# Editing an antibody against a NIL domain-containing protein

Our target is a NIL domain-containing protein from Bacteroidota.

Target sequence, possibly a single domain: MKLNLLSCDAQRPDRRAIANCIVAISSNISESLSNELTGILLEGDAVEIEIEDKDTASALRALRKLDIDYEIIE

Starting antibody Fv, with heavy (H:) and light (L:) chains each numbered sequentially: VH: EVKLVESGGGLVQPGGSLKLSCATSGFKISSHGMYWVRQNSEKRLEWVAFIRGRKGSIFYADIVKGRFTISRDNAKNTLYLQMSRLKSEDTAMYYCTRGIFTVSSSDGVIKTLNDWGQGTLVTVSA VL: DIQMTQTTSSLSASLGDRVTISCRASQDVSKRLNWYQQKPDGTVKLLIFYADNLESGVPSRFSGSGSGTDYSLTISNLEQEDIATYFCQQRYGPTLTFGGGTKLEIL

In silico complex, binder last:
């Protein structure tokens, strides 16, 4: 499943929690790349990631808990 | 589905002005980086202007600085390019594009121009 | 600015052929290079990103390779729908720059 991560709308975004979430839900993103993607996301640029088809509902729930706005790419 | 439709092109004399529009649907323009890219009569592609998604920071190619203004109306989901003091070298097909940071299979990241409109033609001729 | 050079401006080939389109950067772009297809009607699509990654929905007969300053796009088993102009584009420097394009015609 592919997602566009659009922004984090939290008043005080938790960068470490966001980076850990991206590593946890993705199939092939290192900790280093996830830190870079978190920075891009917090600047308000859209990031396309692929998440594992397994447990997709849990992944989307984790993103929503972090106030990450996203869209699903068919 | 994502759609981008440019309009507002036409024939104009040197020194003239035009305002281009890009009507978008299928995404929130406020959440994505948007570009104007032009293609001249020699078919060369050239980046013109960029507005960042959430923060709305604006960047211009040196050749258009001070003459062109990129803007957007988030409520109408529409991108604009105001062009002033037009020159013959500004003659081109103007494309509206959406850029996204895309992750590679080798654990790299790059910004890609994922979505392109059909273009609108601007002709600057004496 | 980083200059992108596609030395072949036009290329003719037959259905079923394999063709390679070259792109050279004026400096190392570290695989920060994309390929776009422009159909004769003007429609532009992303084909390849990060030198060698295939965009979703792009046929597997397209592939990319290269590193440093030298990059290429390979189209195997050419089909009629592959009639287009192909552009490389770098995203390493502060500005985006495109190659001059290579027009593919099928005999």
């Amino acid at each position: 499943m592919k997602l566009n991560l659009l922004s984090c709308d939290a008043q005080r975004p938790d960068r470490r929690a966001i980076a850990n979430c991206i590593v946890a839900i993705s199939s092939n993103i290192s900790e280093s790349l996830s830190n870079e993607l978190t920075g891009i996301l917090l600047e308000g640029d859209a990031v396309e990631i692929e998440i594992e088809d397994k447990d997709t509902a849990s992944a989307l729930r984790a993103l929503r808990k972090l106030d990450i706005d996203y869209e699903i790419i068919e | 589905e994502v759609k981008l439709v440019e309009s507002g092109g036409g024939l104009v004399q040197p020194g003239g002005s035009l305002k281009l529009s890009c009507a978008t649907s299928g995404f929130k323009i406020s959440s994505h980086g948007m570009y104007w890219v032009r293609q001249n009569s020699e078919k060369r592609l050239e980046w013109v202007a960029f507005i960042r998604g959430r923060k709305g920071s604006i960047f211009y190619a040196d050749i258009v600085k001070g003459r062109f203004t990129i803007s957007r109306d988030n409520a109408k989901n529409t991108l604009y390019l105001q062009m002033s003091r037009l020159k013959s070298e500004d003659t081109a097909m103007y494309y509206c594009t959406r850029g996204i940071f895309t992750v590679s299979s080798s654990d790299g990241v790059i910004k890609t121009l994922n979505d392109w409109g059909q273009g609108t033609l601007v002709t600057v001729s004496a | 600015d980083i200059q992108m050079t596609q030395t072949t401006s036009s290329l003719s080939a037959s259905l079923g052929d394999r063709v390679t389109i070259s792109c050279r950067a004026s400096q190392d772009v570290s695989k920060r290079l994309n390929w776009y297809q422009q159909k004769p009607d003007g429609t532009v699509k992303l084909l390849i990103f990060y030198a060698d990654n295939l965009e979703s929905g792009v046929p597997s007969r397209f592939s990319g390779s290269g590193s440093g300053t030298d990059y290429s796009l390979t189209i195997s088993n050419l089909e009629q729908e592959d009639i287009a102009t192909y552009f490389c584009q770098q995203r390493y420097g502060p500005t985006l720059t495109f190659g001059g394009g290579t027009k593919l015609e099928i005999l």

Every structure and binding change here is a computational prediction, not a measurement.

## 1. H:R54L/H:I100T/H:F101Y

Carrying H:R54L/H:I100T/H:F101Y, the predicted complex appears far less stable than the starting design, our template. Look at the target residues, which I name without a prefix. In the template, H:R54 forms a salt bridge with D9, H:I100 rests on E48, and H:F101 lies against I40, D45 and V47. The mutant has no reliable pose, so we cannot say which contacts fail.

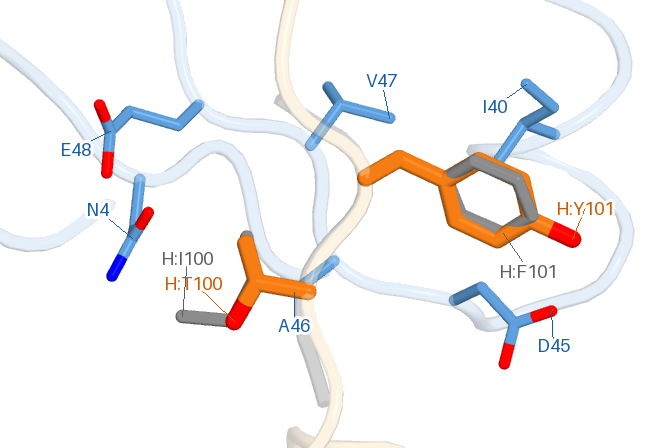
H:F101Y and H:I100T near I40, V47 and E48, with old side chains gray, new ones orange and target residues blue. Throughout, dashed lines are the polar contacts of just the one model drawn; a bond that most other predictions lack is treated as absent in the text.

## 2. H:S31D/H:H32F/L:T95N

Once H:S31D/H:H32F/L:T95N is introduced, the antibody is predicted to bind about as before. In CDR-H1, H:D31 touches L6 just as serine does, while H:F32 adds N4 and L6 to histidine's contact with A46. L:N95, like threonine, makes no lasting contact. The broader packing brings no net gain, and the template stays.

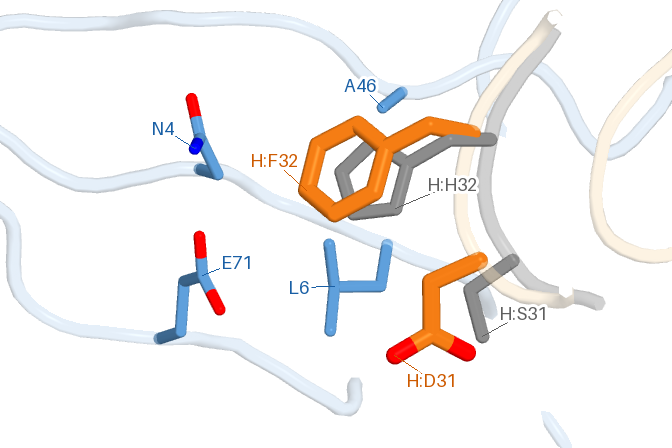
H:H32F and H:S31D beside N4, L6 and A46.

## 3. H:R52E/H:K55I

As a result of H:R52E/H:K55I, much predicted affinity is lost. These CDR-H2 positions face an acidic patch. H:R52 forms a salt bridge with D45, which glutamate only grazes, while H:I55 keeps lysine's packing on E43. Trading positive charges for an acid and a hydrocarbon probably suits this surface poorly. We keep the template.

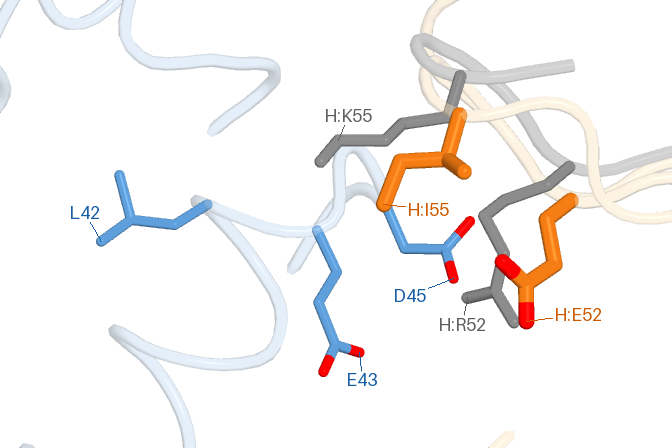
H:R52E and H:K55I facing E43 and D45.

## 4. H:I100K/H:D107G

Next comes H:I100K/H:D107G, and predicted binding worsens sharply. In CDR-H3, H:K100 adds a salt bridge to E48. But glycine gives up H:D107's hydrogen bonds and packing at S30, and H:F101 loses its backbone hydrogen bond to A46. Those losses plausibly outweigh the new charge pair. The template stands.

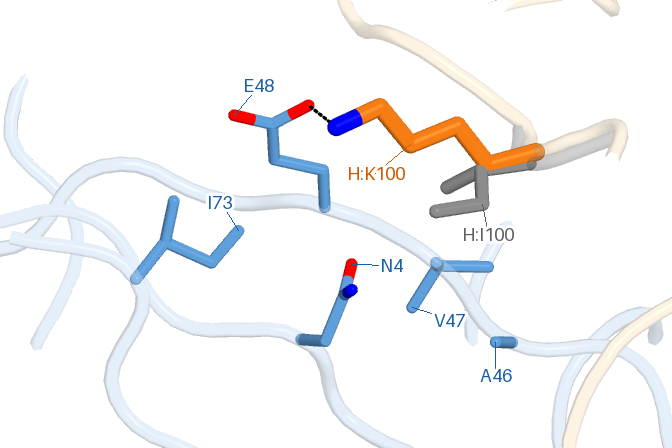
H:I100K beside N4, A46 and E48.

## 5. H:G53T/H:V109L

With H:G53T/H:V109L, the modelled complex looks much less stable. H:L109 adds I40 to valine's contacts with the helix residues L33, E36 and L37. H:T53 hydrogen-bonds to G44, which glycine only brushes. Notice the neighbour, though: H:R54 loses its bonds to S7 and D9. Despite new contacts at E71, the enlarged side chains may displace the loops. We discard both.

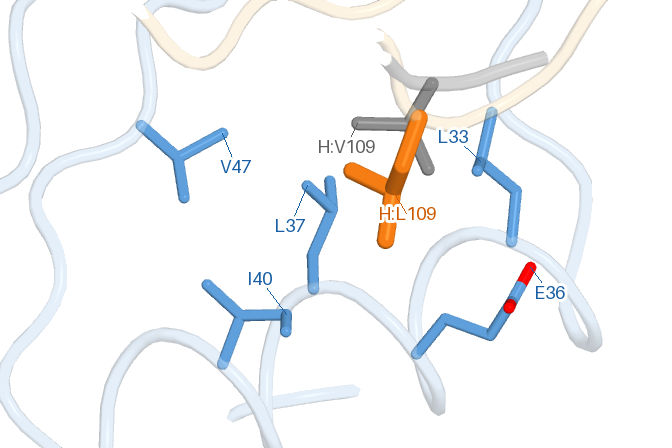
H:V109L against L33, E36, L37 and I40.

## 6. H:K28L/H:R54S

Once we make H:K28L/H:R54S, the antibody is expected to bind far more loosely. H:S54 retains the backbone bond to G44, but lacks arginine's links to S7 and D9. In CDR-H1, H:L28 drops lysine's faint contact with D69. Removing positive charges near target acids is a likely cost, though we cannot separate the edits. The template is unchanged.

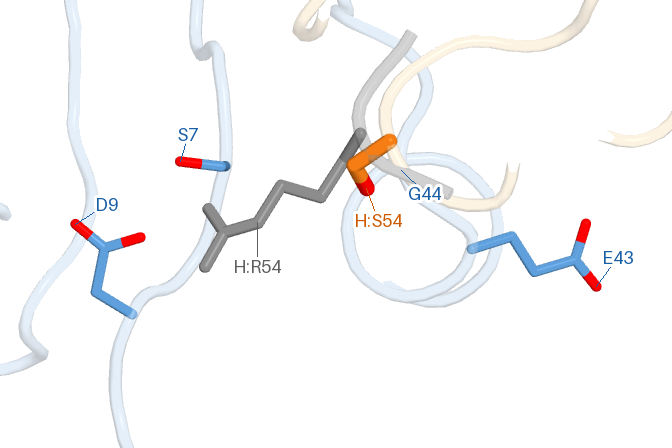
H:R54S near S7, D9 and G44.

## 7. H:T102K/H:V109S

Through H:T102K/H:V109S, predicted affinity is gained. Threonine hardly reaches E48, whereas H:K102 packs against it and forms a salt bridge. H:S109 exchanges valine's packing on the helix for a hydrogen bond to E36. Each edit gives a target acid a polar partner, and either could explain the gain. This mutant becomes the template.

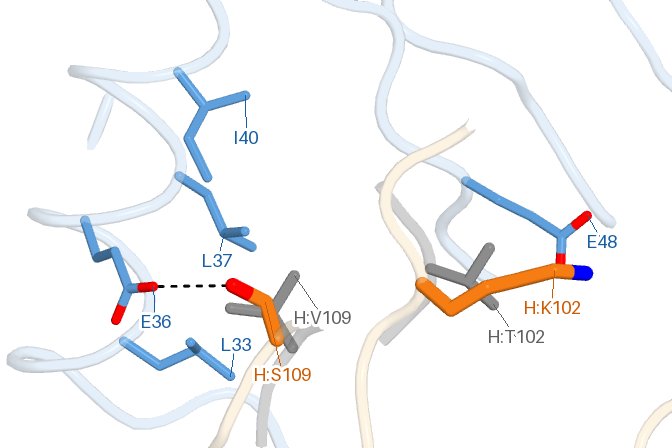
H:V109S and H:T102K with L33, E36 and E48.

## 8. H:F50N/H:G53H

For H:F50N/H:G53H, modelled binding worsens greatly. H:N50 loses phenylalanine's light touch on D45. H:H53 goes beyond glycine, hydrogen-bonding to the backbone of L6 and G44, but H:H32 stops packing against L6 and H:K102 against E48. Again, bulk at H:53 may disturb the fit elsewhere. We keep the template.

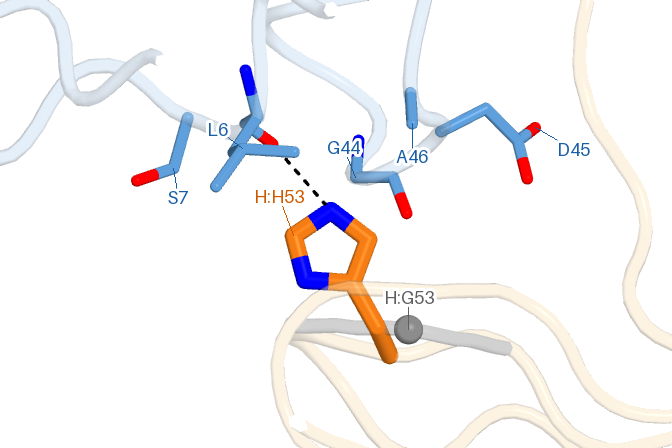
H:G53H among L6, G44 and D45.

## 9. H:G53F/H:F101N

Carrying H:G53F/H:F101N, the predicted complex is less stable than the template. H:N101 preserves the backbone bonds to A46 and E48 but loses packing on D45, and an amide is probably a poorer partner for greasy I40 and V47. H:F53 now leans on G44, while H:H32 loses its hold on L6 and E71. Neither edit is kept.

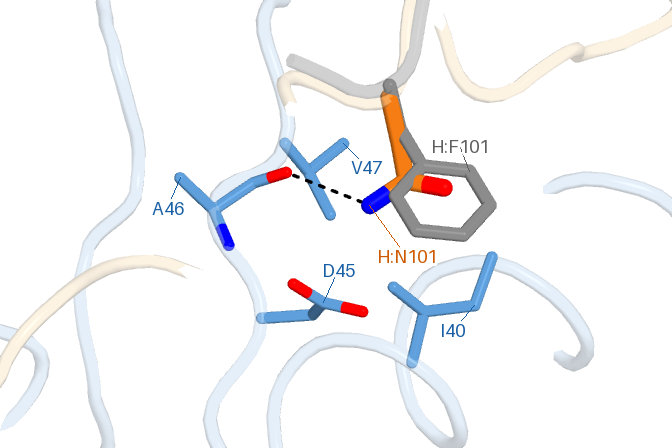
H:F101N beside I40, D45, A46 and V47.

## 10. H:G53D/H:F101Y

With H:G53D/H:F101Y in place, the antibody is predicted to bind more loosely. Tyrosine reproduces phenylalanine's contacts, so those reveal no cost. H:D53 presses on G44, bringing negative charge toward an acidic loop, and packing disappears between H:H32 and L6 and between H:K55 and E43. I suspect H:53, but cannot isolate it. The template stays.

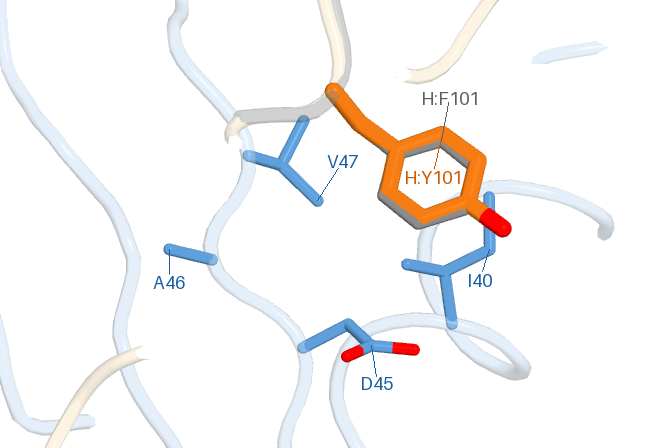
H:F101Y against I40, D45 and V47.

## 11. H:D107N/L:L96P

As a result of H:D107N/L:L96P, predicted affinity rises. In this template, H:D107 only hydrogen-bonds to S30. Asparagine bonds to the backbone of N28 and S30 and nestles against I29, S30 and L33. Its amide can donate hydrogen bonds as well as accept them, which should suit exposed backbone. Neither residue at L:96, in CDR-L3, makes steady contact, though proline could act indirectly. This is our new template.

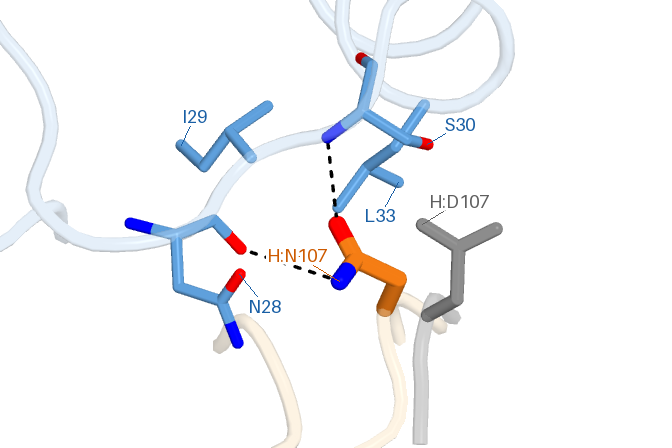
H:D107N beside N28, I29, S30 and L33.

## 12. H:H32F/H:R54S

Now we try H:H32F/H:R54S, and predicted binding roughly holds. H:S54 gives up arginine's contacts with S7, D9 and D69. H:F32 trades histidine's hydrogen bond to E71 for packing that extends to A46 and E71, and H:G53 and H:S105 gain backbone bonds. These gains may offset the loss, so the arginine is not always indispensable. We keep the template.

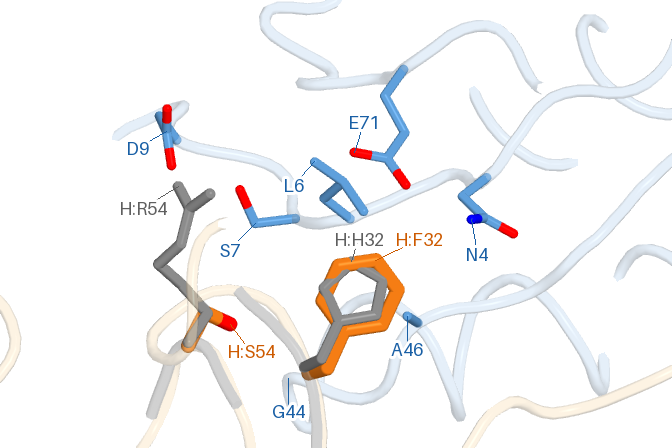
H:R54S and H:H32F with L6, S7, D9 and E71.

## 13. H:I29V/H:H32F/H:K111Q

Carrying H:I29V/H:H32F/H:K111Q, the modelled complex appears more stable. H:F32 again spreads over N4, L6, A46 and E71, this time with H:R54 present, and H:G53 gains a backbone bond to G44. H:V29, like isoleucine, has no steady contact. Yet H:Q111 gives up lysine's salt bridge to D45, and H:R98 loses its bridge to E71. Better packing may compensate, but no single edit can take the credit. The mutant becomes the template.

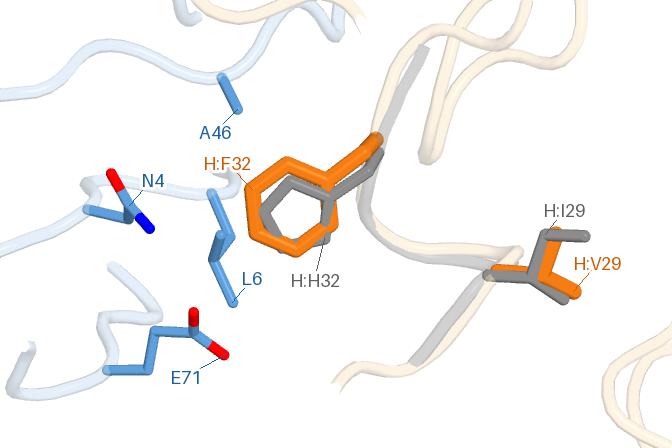
H:H32F and H:I29V, with N4, L6, A46 and E71 of the target.

## 14. H:F101I/H:S105T/H:S109G

Once H:F101I/H:S105T/H:S109G is introduced, the antibody is expected to bind much more loosely. H:I101 keeps the backbone bonds and touches I40 and V47, but no longer covers D45. H:T105 loses serine's backbone bond to N28, and H:G109 cannot hydrogen-bond to E36. CDR-H3 seems to slacken at several points together. The template stands.

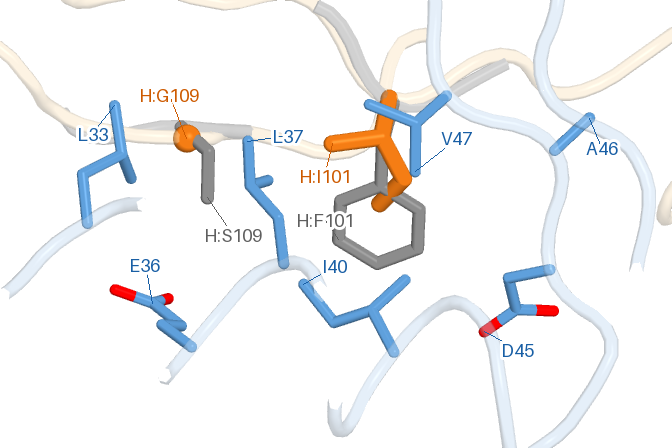
H:F101I and H:S109G near E36, I40, D45 and V47.

## 15. H:S31K/H:I100K/H:S105T

With H:S31K/H:I100K/H:S105T, predicted affinity is essentially neither gained nor lost. H:K31 adds a salt bridge to D69, but H:R54 loses its own. H:K100 bonds to N4 and E48, which isoleucine only skims, although H:K102 already pairs with E48. The extra lysines may simply be redundant. H:T105 keeps the N28 bond here, which points suspicion at the other edits of mutant 14. The template stays.

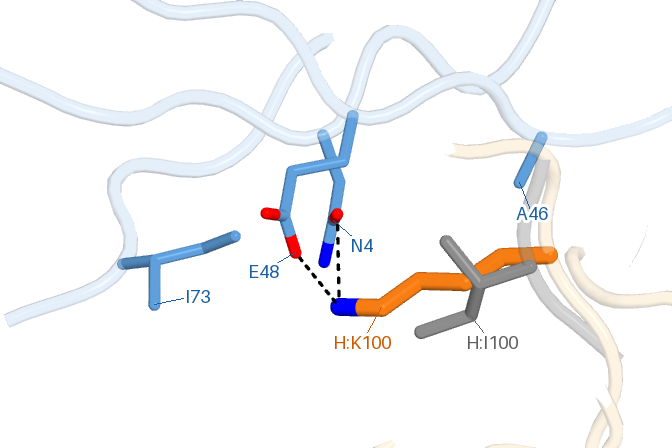
H:I100K near N4, A46 and E48.

## 16. H:K55P/H:N107F

We turn to H:K55P/H:N107F, and predicted binding worsens. Proline gives up most of lysine's packing on E43 and G44. H:F107 touches S30, but its ring cannot replace asparagine's hydrogen bonds, and the contacts with I29 and L33 vanish. H:R98 regains its bridge to E71, apparently not enough to compensate. We keep the template.

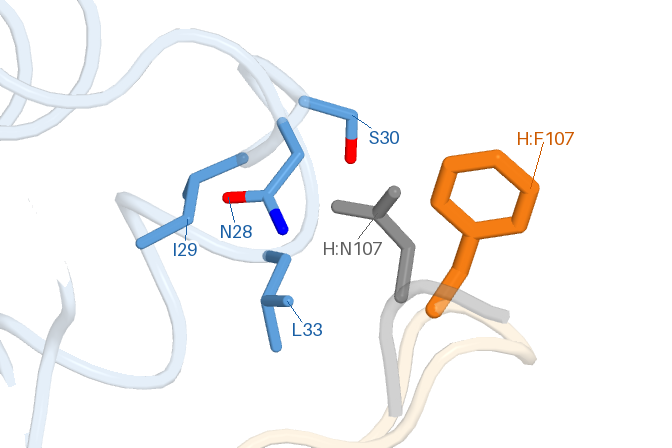
H:N107F beside N28, I29, S30 and L33.

## 17. H:G53V/H:N107S

Carrying H:G53V/H:N107S, the predicted complex appears far less stable. H:V53 packs against D45 and A46 but loses glycine's backbone bond to G44. H:S107 keeps none of asparagine's contacts, probably because it is too short, so polarity alone seems insufficient. Neither edit is carried forward.

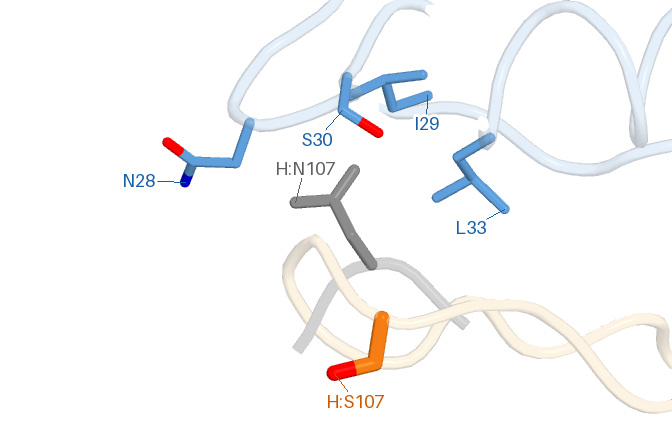
H:N107S near N28, I29, S30 and L33.

## 18. H:R52H/L:S56D

Once we make H:R52H/L:S56D, the antibody is predicted to bind much as before. Histidine replaces arginine's salt bridges to E43 and D45 with a hydrogen bond to D45. In CDR-L2, L:D56 turns a glancing contact with K2 into a salt bridge, but sits near the like-charged E74. The effects may cancel, and the template remains.

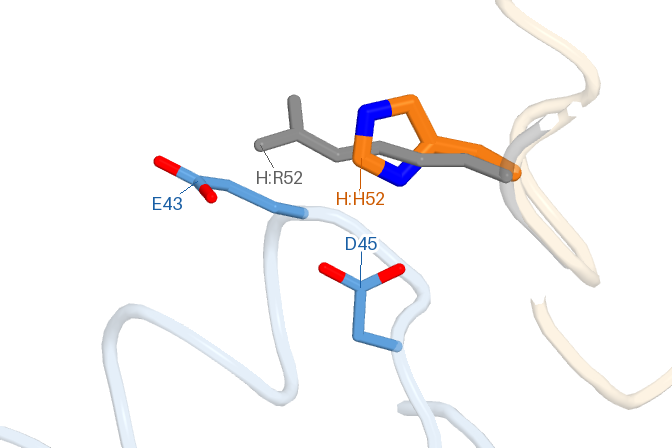
H:R52H facing E43 and D45.

## What this target wants

The best design is mutant 13, which carries H:I29V/H:H32F/H:T102K/H:D107N/H:V109S/H:K111Q/L:L96P. It is predicted to bind far better than the start, with a confidently modelled interface.

Final sequence: VH: EVKLVESGGGLVQPGGSLKLSCATSGFKVSSFGMYWVRQNSEKRLEWVAFIRGRKGSIFYADIVKGRFTISRDNAKNTLYLQMSRLKSEDTAMYYCTRGIFKVSSSNGSIQTLNDWGQGTLVTVSA VL: DIQMTQTTSSLSASLGDRVTISCRASQDVSKRLNWYQQKPDGTVKLLIFYADNLESGVPSRFSGSGSGTDYSLTISNLEQEDIATYFCQQRYGPTPTFGGGTKLEIL

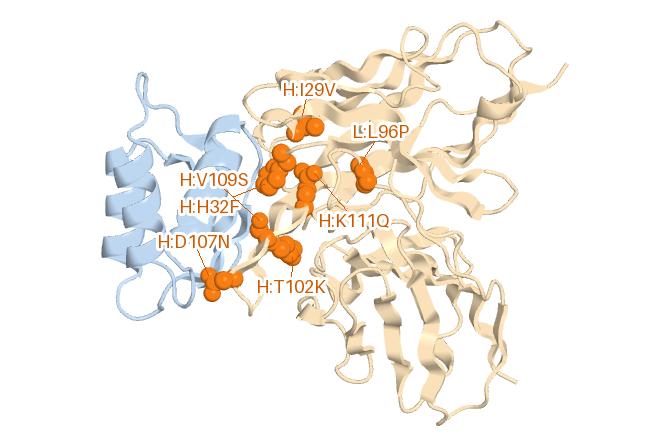
The final complex, with the target pale blue, the antibody pale orange and side chains that differ from the start as orange spheres.

The heavy chain carries this interface. Remember that edits always come in groups, so preferences at single positions are inferences.

In CDR-H3, the predictions favor phenylalanine at H:101, covering I40, D45 and V47 while its backbone pairs with A46 and E48. Around it they favor lysine at H:102 for E48, a hydrophobic H:V103 against I29, L33 and L37, asparagine at H:107 for the backbone of N28 and S30, and a small hydrogen-bonding serine at H:109 for E36. In CDR-H1, phenylalanine at H:32 fits over L6 and A46, though it accompanies a gain in only one combination.

In CDR-H2, they favor glycine at H:53, close against G44, flanked by the basic H:R52, H:R54 and H:K55 facing E43, D45, D9 and D69. Histidine at H:52 and serine at H:54 are tolerated in some company.

The predictions argue against any tested side chain at H:53, an acid at H:52, replacing H:F101, and glycine, serine or phenylalanine at H:107. Nor do they reward simply adding lysines: a new salt bridge seems most useful where the target's acid lacks a partner and the surrounding contacts survive.